Client: Which surface does this minibinder cover? The target is an HNH domain-containing protein from Eubacteriales.

Target sequence: MARSIMQVGRYCYICKKEYNLYTTTNLEEHHVFGGPLRSLSEHYGLKVYLCHRHHNEPPTGVHFDATARWRLERDAKRAFDQRHGAGMLDKLIKKVQEDKADAV

Starting binder, 87 residues: SLERELKRVIQEIERLLDQFFRHVGRMKKAERALAKDPGNIFLQRKIRSLKRKLEPLRKEINALQRERHRLERAIFIANGGHPDDHN

Computed backbone of the complex, before any changes:
């Protein structure tokens, strides 16, 4: 299992980033890109810890808040591209999506 | 005991987080309403009032999280751990 490239330590990413709160309880691991991209998220460490309020609880959980999801995707792209080169996450996602379309 | 005090600190943190995120929920609802009615002074004032309530809660929560960490370290040391191993 790869380590996250988005945070060091076990805390709720959104609590810290959005509210400057240091929440360390009731954490769940969240893969920023899910579904067909989940293995890409795991392999490259595009994952964060989230508390229950920011994972699965309306209205602030990422499953209920498109803005929060977009911010996580933005941050994941920034972290990936800083390590691997500008535009590289977008190219990799496009390649994965093309490979899955060809396999149909 | 240290463990009893840690339990009290954790319980207080959870109580304050519930309050904090109740205000956040109300604030986000008011922000969505304001987006539909941008000149509404009552919504603007409500959002400002809720933001003012968040700041002392945030400070208190983060102070208690530091106290929690100190207690966890003290318990770890009391159980034979080294200070450098707890972070």
């Amino acid at each position: 299992m790869a380590r996250s490239i988005m945070q060091v330590g076990r805390y709720c990413y959104i609590c810290k980033k959005e509210y400057n709160l240091y929440t360390t309880t009731n954490l769940e691991e969240h893969h920023v890109f899910g579904g067909p991209l989940r293995s890409l998220s795991e392999h490259y460490g595009l994952k964060v810890y989230l508390c229950h309020r920011h994972h699965n609880e309306p209205p602030t959980g990422v499953h209920f808040d498109a803005t929060a999801r977009w911010r996580l995707e933005r941050d994941a792209k920034r972290a990936f591209d800083q390590r691997h080169g500008a535009g590289m996450l977008d190219k990799l996602i496009k390649k994965v999506q093309e490979d899955k379309a060809d396999a149909v | 005991s240290l463990e009893r005090e840690l339990k009290r600190v954790i319980q207080e943190i959870e109580r304050l987080l519930d309050q904090f995120f109740r205000h956040v929920g109300r604030m986000k609802k008011a922000e969505r309403a304001l987006a539909k009615d941008p000149g509404n002074i009552f919504l603007q004032r409500k959002i400002r009032s809720l933001k003012r309530k968040l700041e002392p809660l945030r400070k208190e929560i983060n102070a208690l999280q530091r106290e929690r960490h100190r207690l966890e370290r003290a318990i770890f040391i009391a159980n034979g751990g080294h200070p450098d191993d707890h972070n």

Consultant: It covers the target's mostly looped stretch from Y19 to T25, along with the helical residues C15, R53 and H54. Binder helix 1 spans both parts, while helix 2 follows the loop. All structures and binding effects here are computed predictions, not measurements.

Client: What does L17F do in binder helix 1?

Consultant: It gives a predicted loss. Binder L17 only grazes target L21, T23 and R53, and with phenylalanine the binder cannot be placed reliably. The ring may be too bulky here, but there are no dependable contacts to confirm that.

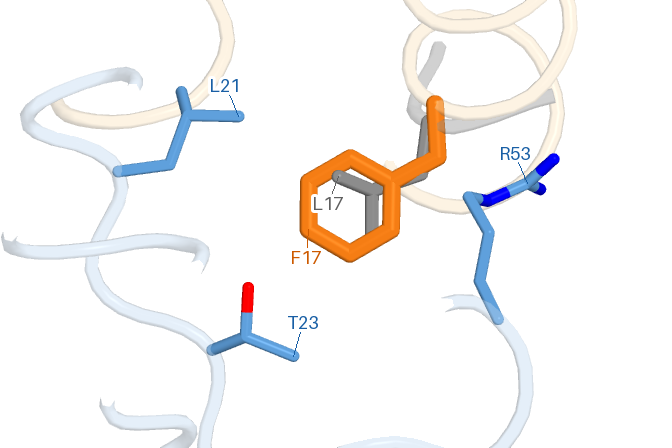
L17F is shown with the old side chain gray, the new one orange, and target L21, T23 and R53 blue. Only one of the repeated predictions is pictured each time, with dashes for its possible hydrogen bonds; the discussion ignores those that don't recur across predictions.

Client: And Q65E, in helix 2?

Consultant: A predicted gain, so this becomes the working design. The glutamine rests against target Y22 and hydrogen-bonds to its backbone. Glutamate gives up that bond, but lies against Y22 and T23 and bonds to both the backbone and side chain of T24. A carboxylate probably suits those paired hydrogen-bond donors.

Elsewhere, binder E14 trades its bond to target T25 for a salt bridge with R53. Binder L17 settles against target T23, and binder R68 gains a bond to T25.

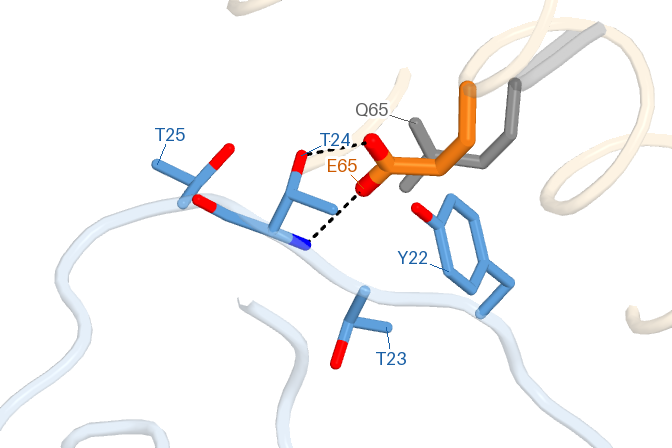
Q65E appears beside target Y22, T23, T24 and T25.

Client: How does F21M fare in helix 1?

Consultant: The prediction is a loss. Binder F21 reaches across target Y19, L21, R53 and H54. Methionine keeps R53 and H54 and adds T60, but leaves Y19 and L21. A slender, flexible chain seems to fill this space less well than a ring.

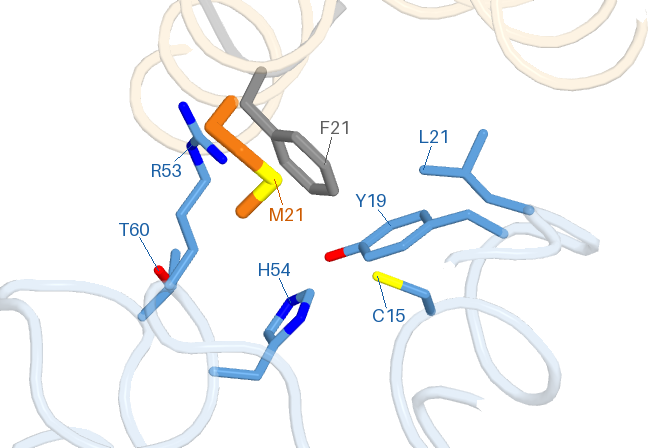
F21M is drawn among target C15, Y19, L21, R53, H54 and T60.

Client: What about E14N+N62F, one mutation in each helix?

Consultant: Together they bring a predicted loss. Neutral asparagine at binder position 14 cannot keep the salt bridge to target R53. Phenylalanine at 62 forfeits the hydrogen bonds to the backbone of target N20 and Y22 and finds no lasting contact. Either mutation could be responsible.

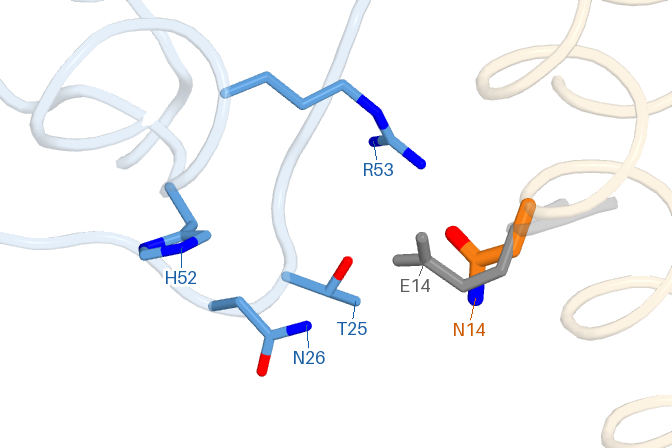
E14N is shown near target T25, N26, H52 and R53.

Client: What happens with F21I?

Consultant: There is a large predicted loss. The ring's packing against target Y19, L21, R53 and H54 gives way to an uncertain binding arrangement. Isoleucine is also hydrophobic, so its short, branched shape may be the problem.

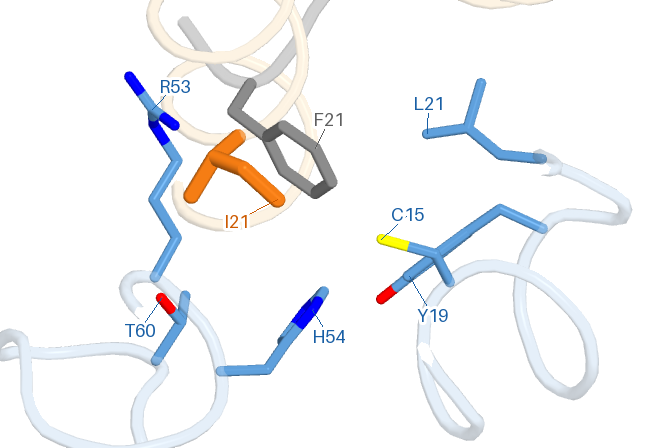
F21I appears with target C15, Y19, L21, R53, H54 and T60.

Client: And F20W, next door on the binder?

Consultant: That trial shows a large predicted loss. Tryptophan touches target Y19 and L21 just as phenylalanine does, but binder F21 loses contact with both, and binder R68 stops packing against target T25. The bigger ring may crowd its neighbor out.

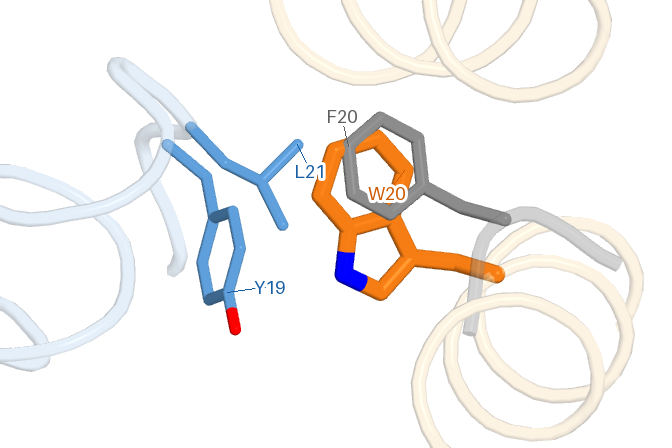
F20W is drawn beside target Y19 and L21.

Client: How does F21L compare with the working design?

Consultant: The predicted loss is large. No reliable complex emerges once leucine replaces the ring spanning target Y19, L21, R53 and H54. Leucine branches farther out than isoleucine, so branching near the backbone is unlikely to be the whole explanation.

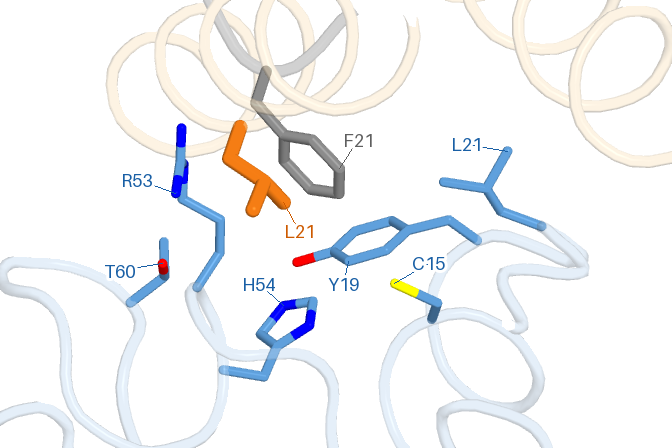
F21L is shown among target C15, Y19, L21, R53, H54 and T60.

Client: What does F21R give?

Consultant: Another large predicted loss, with the binder's placement uncertain. Arginine would swap aromatic packing for a positive charge near target R53, which is plausibly unfavorable.

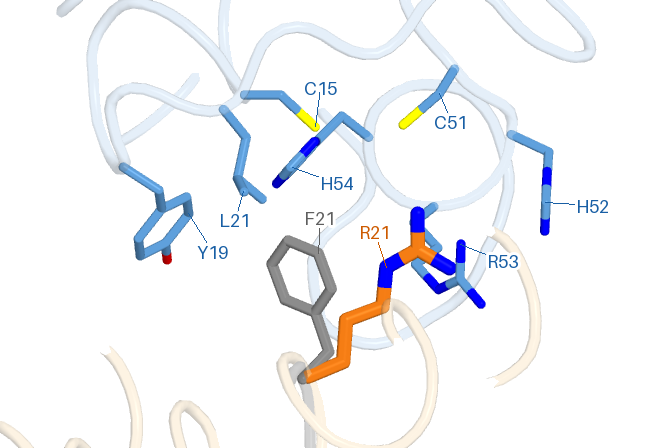
F21R, laid onto the earlier design's pose, appears with target residues including Y19, L21, R53 and H54.

Client: What about R68K, in helix 2?

Consultant: It yields a predicted gain and joins Q65E in the working design. Arginine hydrogen-bonds to target T24 and T25, whereas lysine keeps only the T24 bond. Meanwhile, binder R58 gains a bond to the backbone of target Y19. The helix may sit better, though the local contacts alone don't explain the gain.

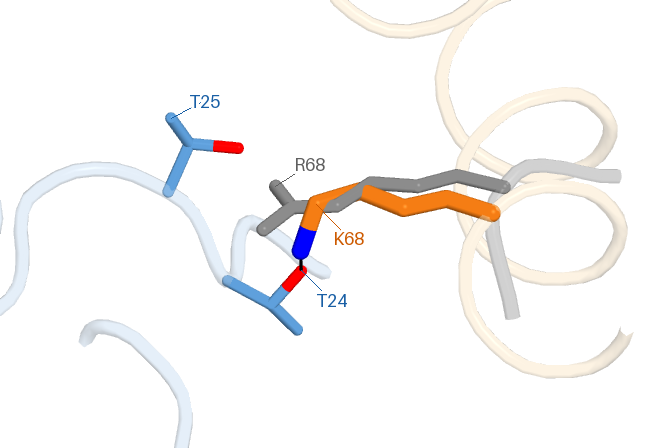
R68K is drawn beside target T24 and T25.

Client: And F21W?

Consultant: Predicted binding is about unchanged, so phenylalanine stays. Tryptophan keeps target Y19, L21, R53 and H54 and adds C15, suggesting that the site accepts either aromatic ring. Binder E14 and D18 lose their salt bridges to target R53, which may offset the extra packing.

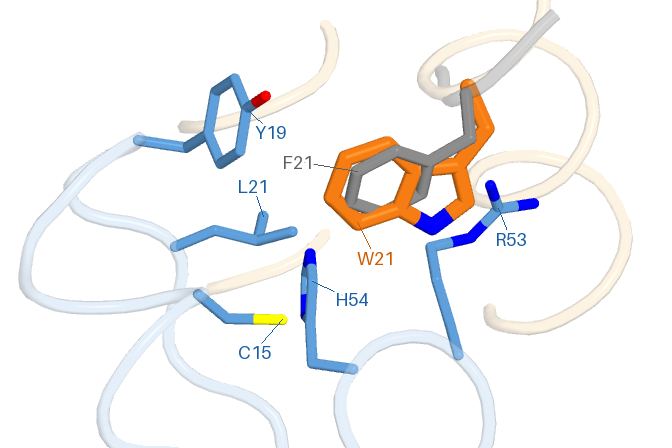
F21W appears among target C15, Y19, L21, R53 and H54.

Client: How does V24R+K68Q turn out, across the two helices?

Consultant: As a large predicted loss. Arginine at binder position 24 keeps valine's packing against target Y19 and adds a hydrogen bond, while glutamine at 68 still bonds to target T24. Other contacts shift, and binder N62 loses its bond to the backbone of target Y22. These changes don't clearly explain so large a loss, and neither mutation can be singled out.

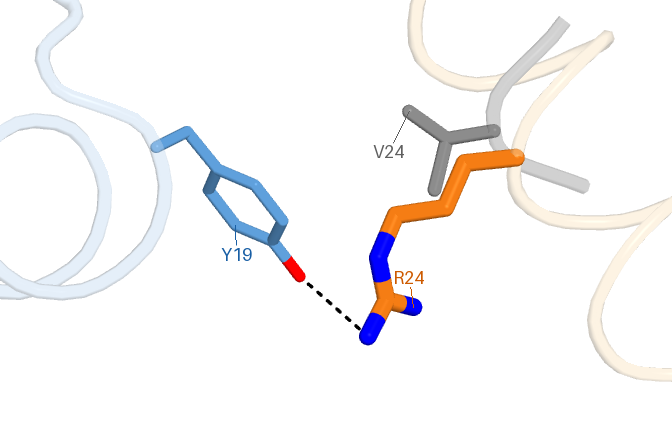
V24R is shown next to target Y19.

Client: What does A33E do, farther along helix 1?

Consultant: It makes little predicted difference and is not kept. Neither alanine nor glutamate makes lasting contact with the target from there.

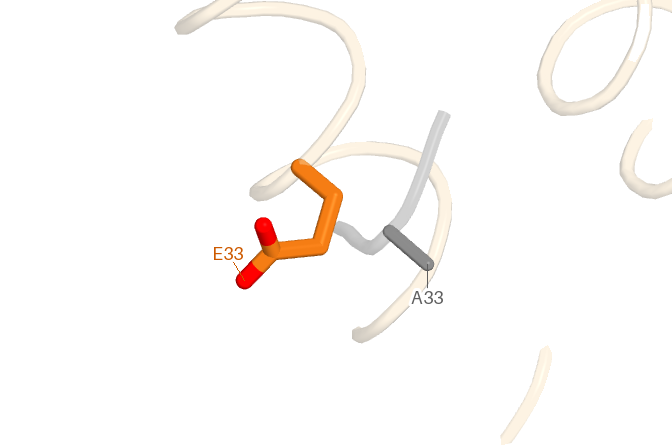
A33E is shown with no target residue close enough to draw.

Client: And E14Y?

Consultant: The prediction stays roughly level, and the working design keeps glutamate. Tyrosine gives up the salt bridge to target R53, but lies against T25 and hydrogen-bonds to N26. Those new contacts may compensate, so the bridge appears replaceable.

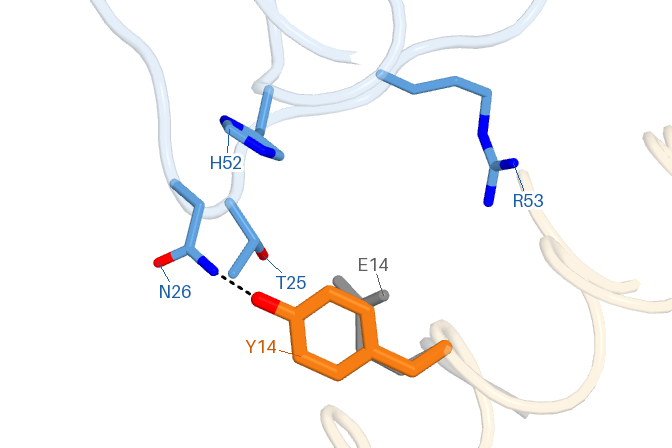
E14Y appears near target T25, N26, H52 and R53.

Client: What comes of F21E?

Consultant: A large predicted loss, with no dependable bound structure. Although target R53 offers an opposite charge, a carboxylate is probably a poor substitute for a ring packed beside target Y19 and L21.

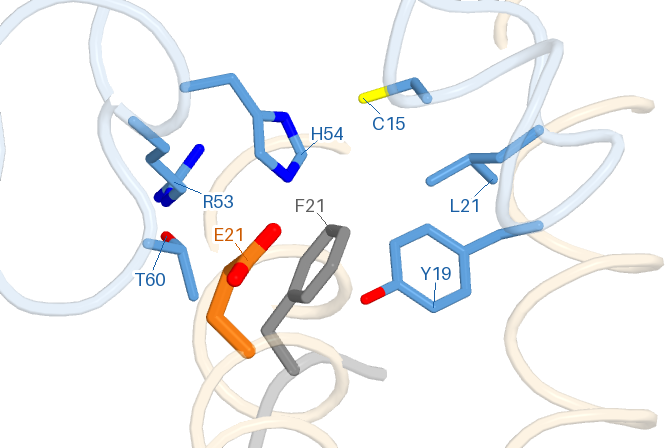
F21E is drawn with target C15, Y19, L21, R53, H54 and T60.

Client: What about L54M+R58A, both in helix 2?

Consultant: The pair produces a predicted gain and enters the working design. Binder M54 reaches target Y19, where leucine has no stable contact. Alanine at 58 gives up arginine's bond to the Y19 backbone and its packing against target N20 and L21.

Binder F21 also leaves target Y19 and L21 and picks up T60. Binder K28 forms a salt bridge with target D65, and binder K68 adds a bond to target T25. The binder seems to reseat itself, but this trial cannot divide the credit between the mutations.

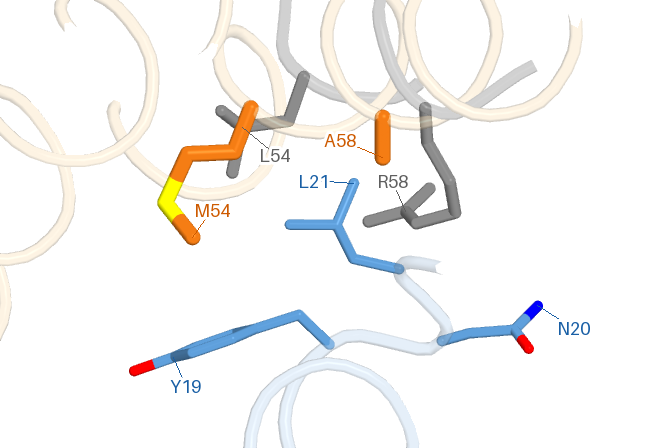
L54M+R58A is shown beside target Y19, N20 and L21.

Client: How does H69Q fare in the same helix?

Consultant: No real change is predicted, so histidine stays. Neither side chain engages the target steadily, and binder F21 loses its contact with target T60 at no evident cost.

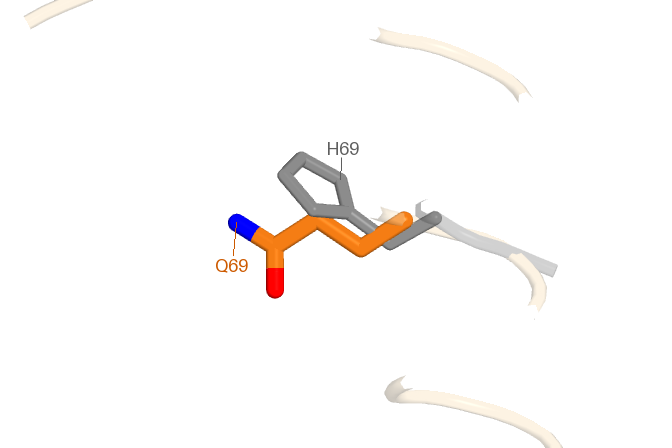
H69Q appears with no target residue near enough to draw.

Client: And E14D+A58L?

Consultant: That combination gives a predicted loss and is set aside. Aspartate at binder position 14 keeps the charge but loses the salt bridge to target R53, probably because it is shorter. Leucine at 58 packs against target L21, which alanine only brushes, while binder K68 loses its bond to target T25. The loss could stem from either mutation.

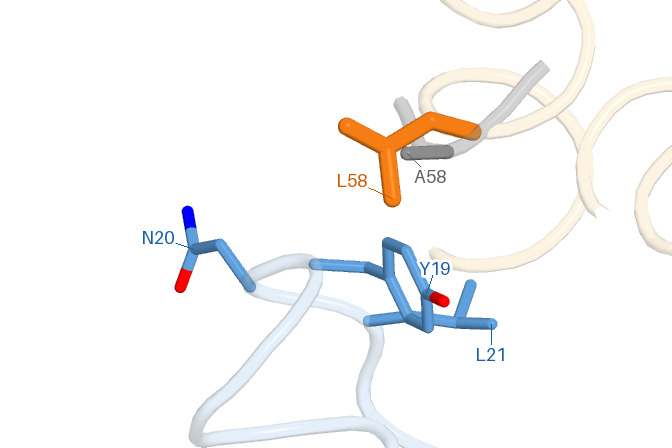
A58L is drawn near target Y19, N20 and L21.

Client: Which design ranks best overall?

Consultant: The one carrying L54M+R58A+Q65E+R68K. It shows a large predicted gain over the start, with a confidently modelled interface.

Its sequence: SLERELKRVIQEIERLLDQFFRHVGRMKKAERALAKDPGNIFLQRKIRSLKRKMEPLAKEINALEREKHRLERAIFIANGGHPDDHN

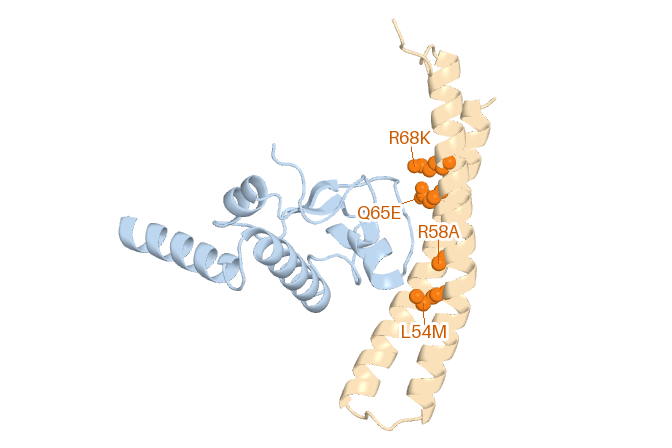
The whole final complex shows the target in pale blue, the binder in pale orange, and side chains that differ from the start as orange spheres.

Client: So what does this target want from a binder?

Consultant: The predictions favor a hydrophobic center with polar edges. Binder F20, V24, M54 and I61 cover target Y19 and L21, with M54 favored in combination with a small alanine at 58. Binder position 21 prefers an aromatic ring, phenylalanine or tryptophan, against target R53 and H54.

Along the loop, they favor binder N62 bonding to the target backbone, glutamate at 65 accepting bonds from target T24, and lysine at 68 reaching T24 and T25. Binder E14 and D18 pair with target R53, although tyrosine serves about as well at 14, and binder K28 pairs with target D65.

On the binder, the predictions argue against aliphatic or charged residues at 21, tryptophan at 20 and phenylalanine at 17. They also disfavor E14N+N62F, V24R+K68Q and E14D+A58L, each judged only as a pair.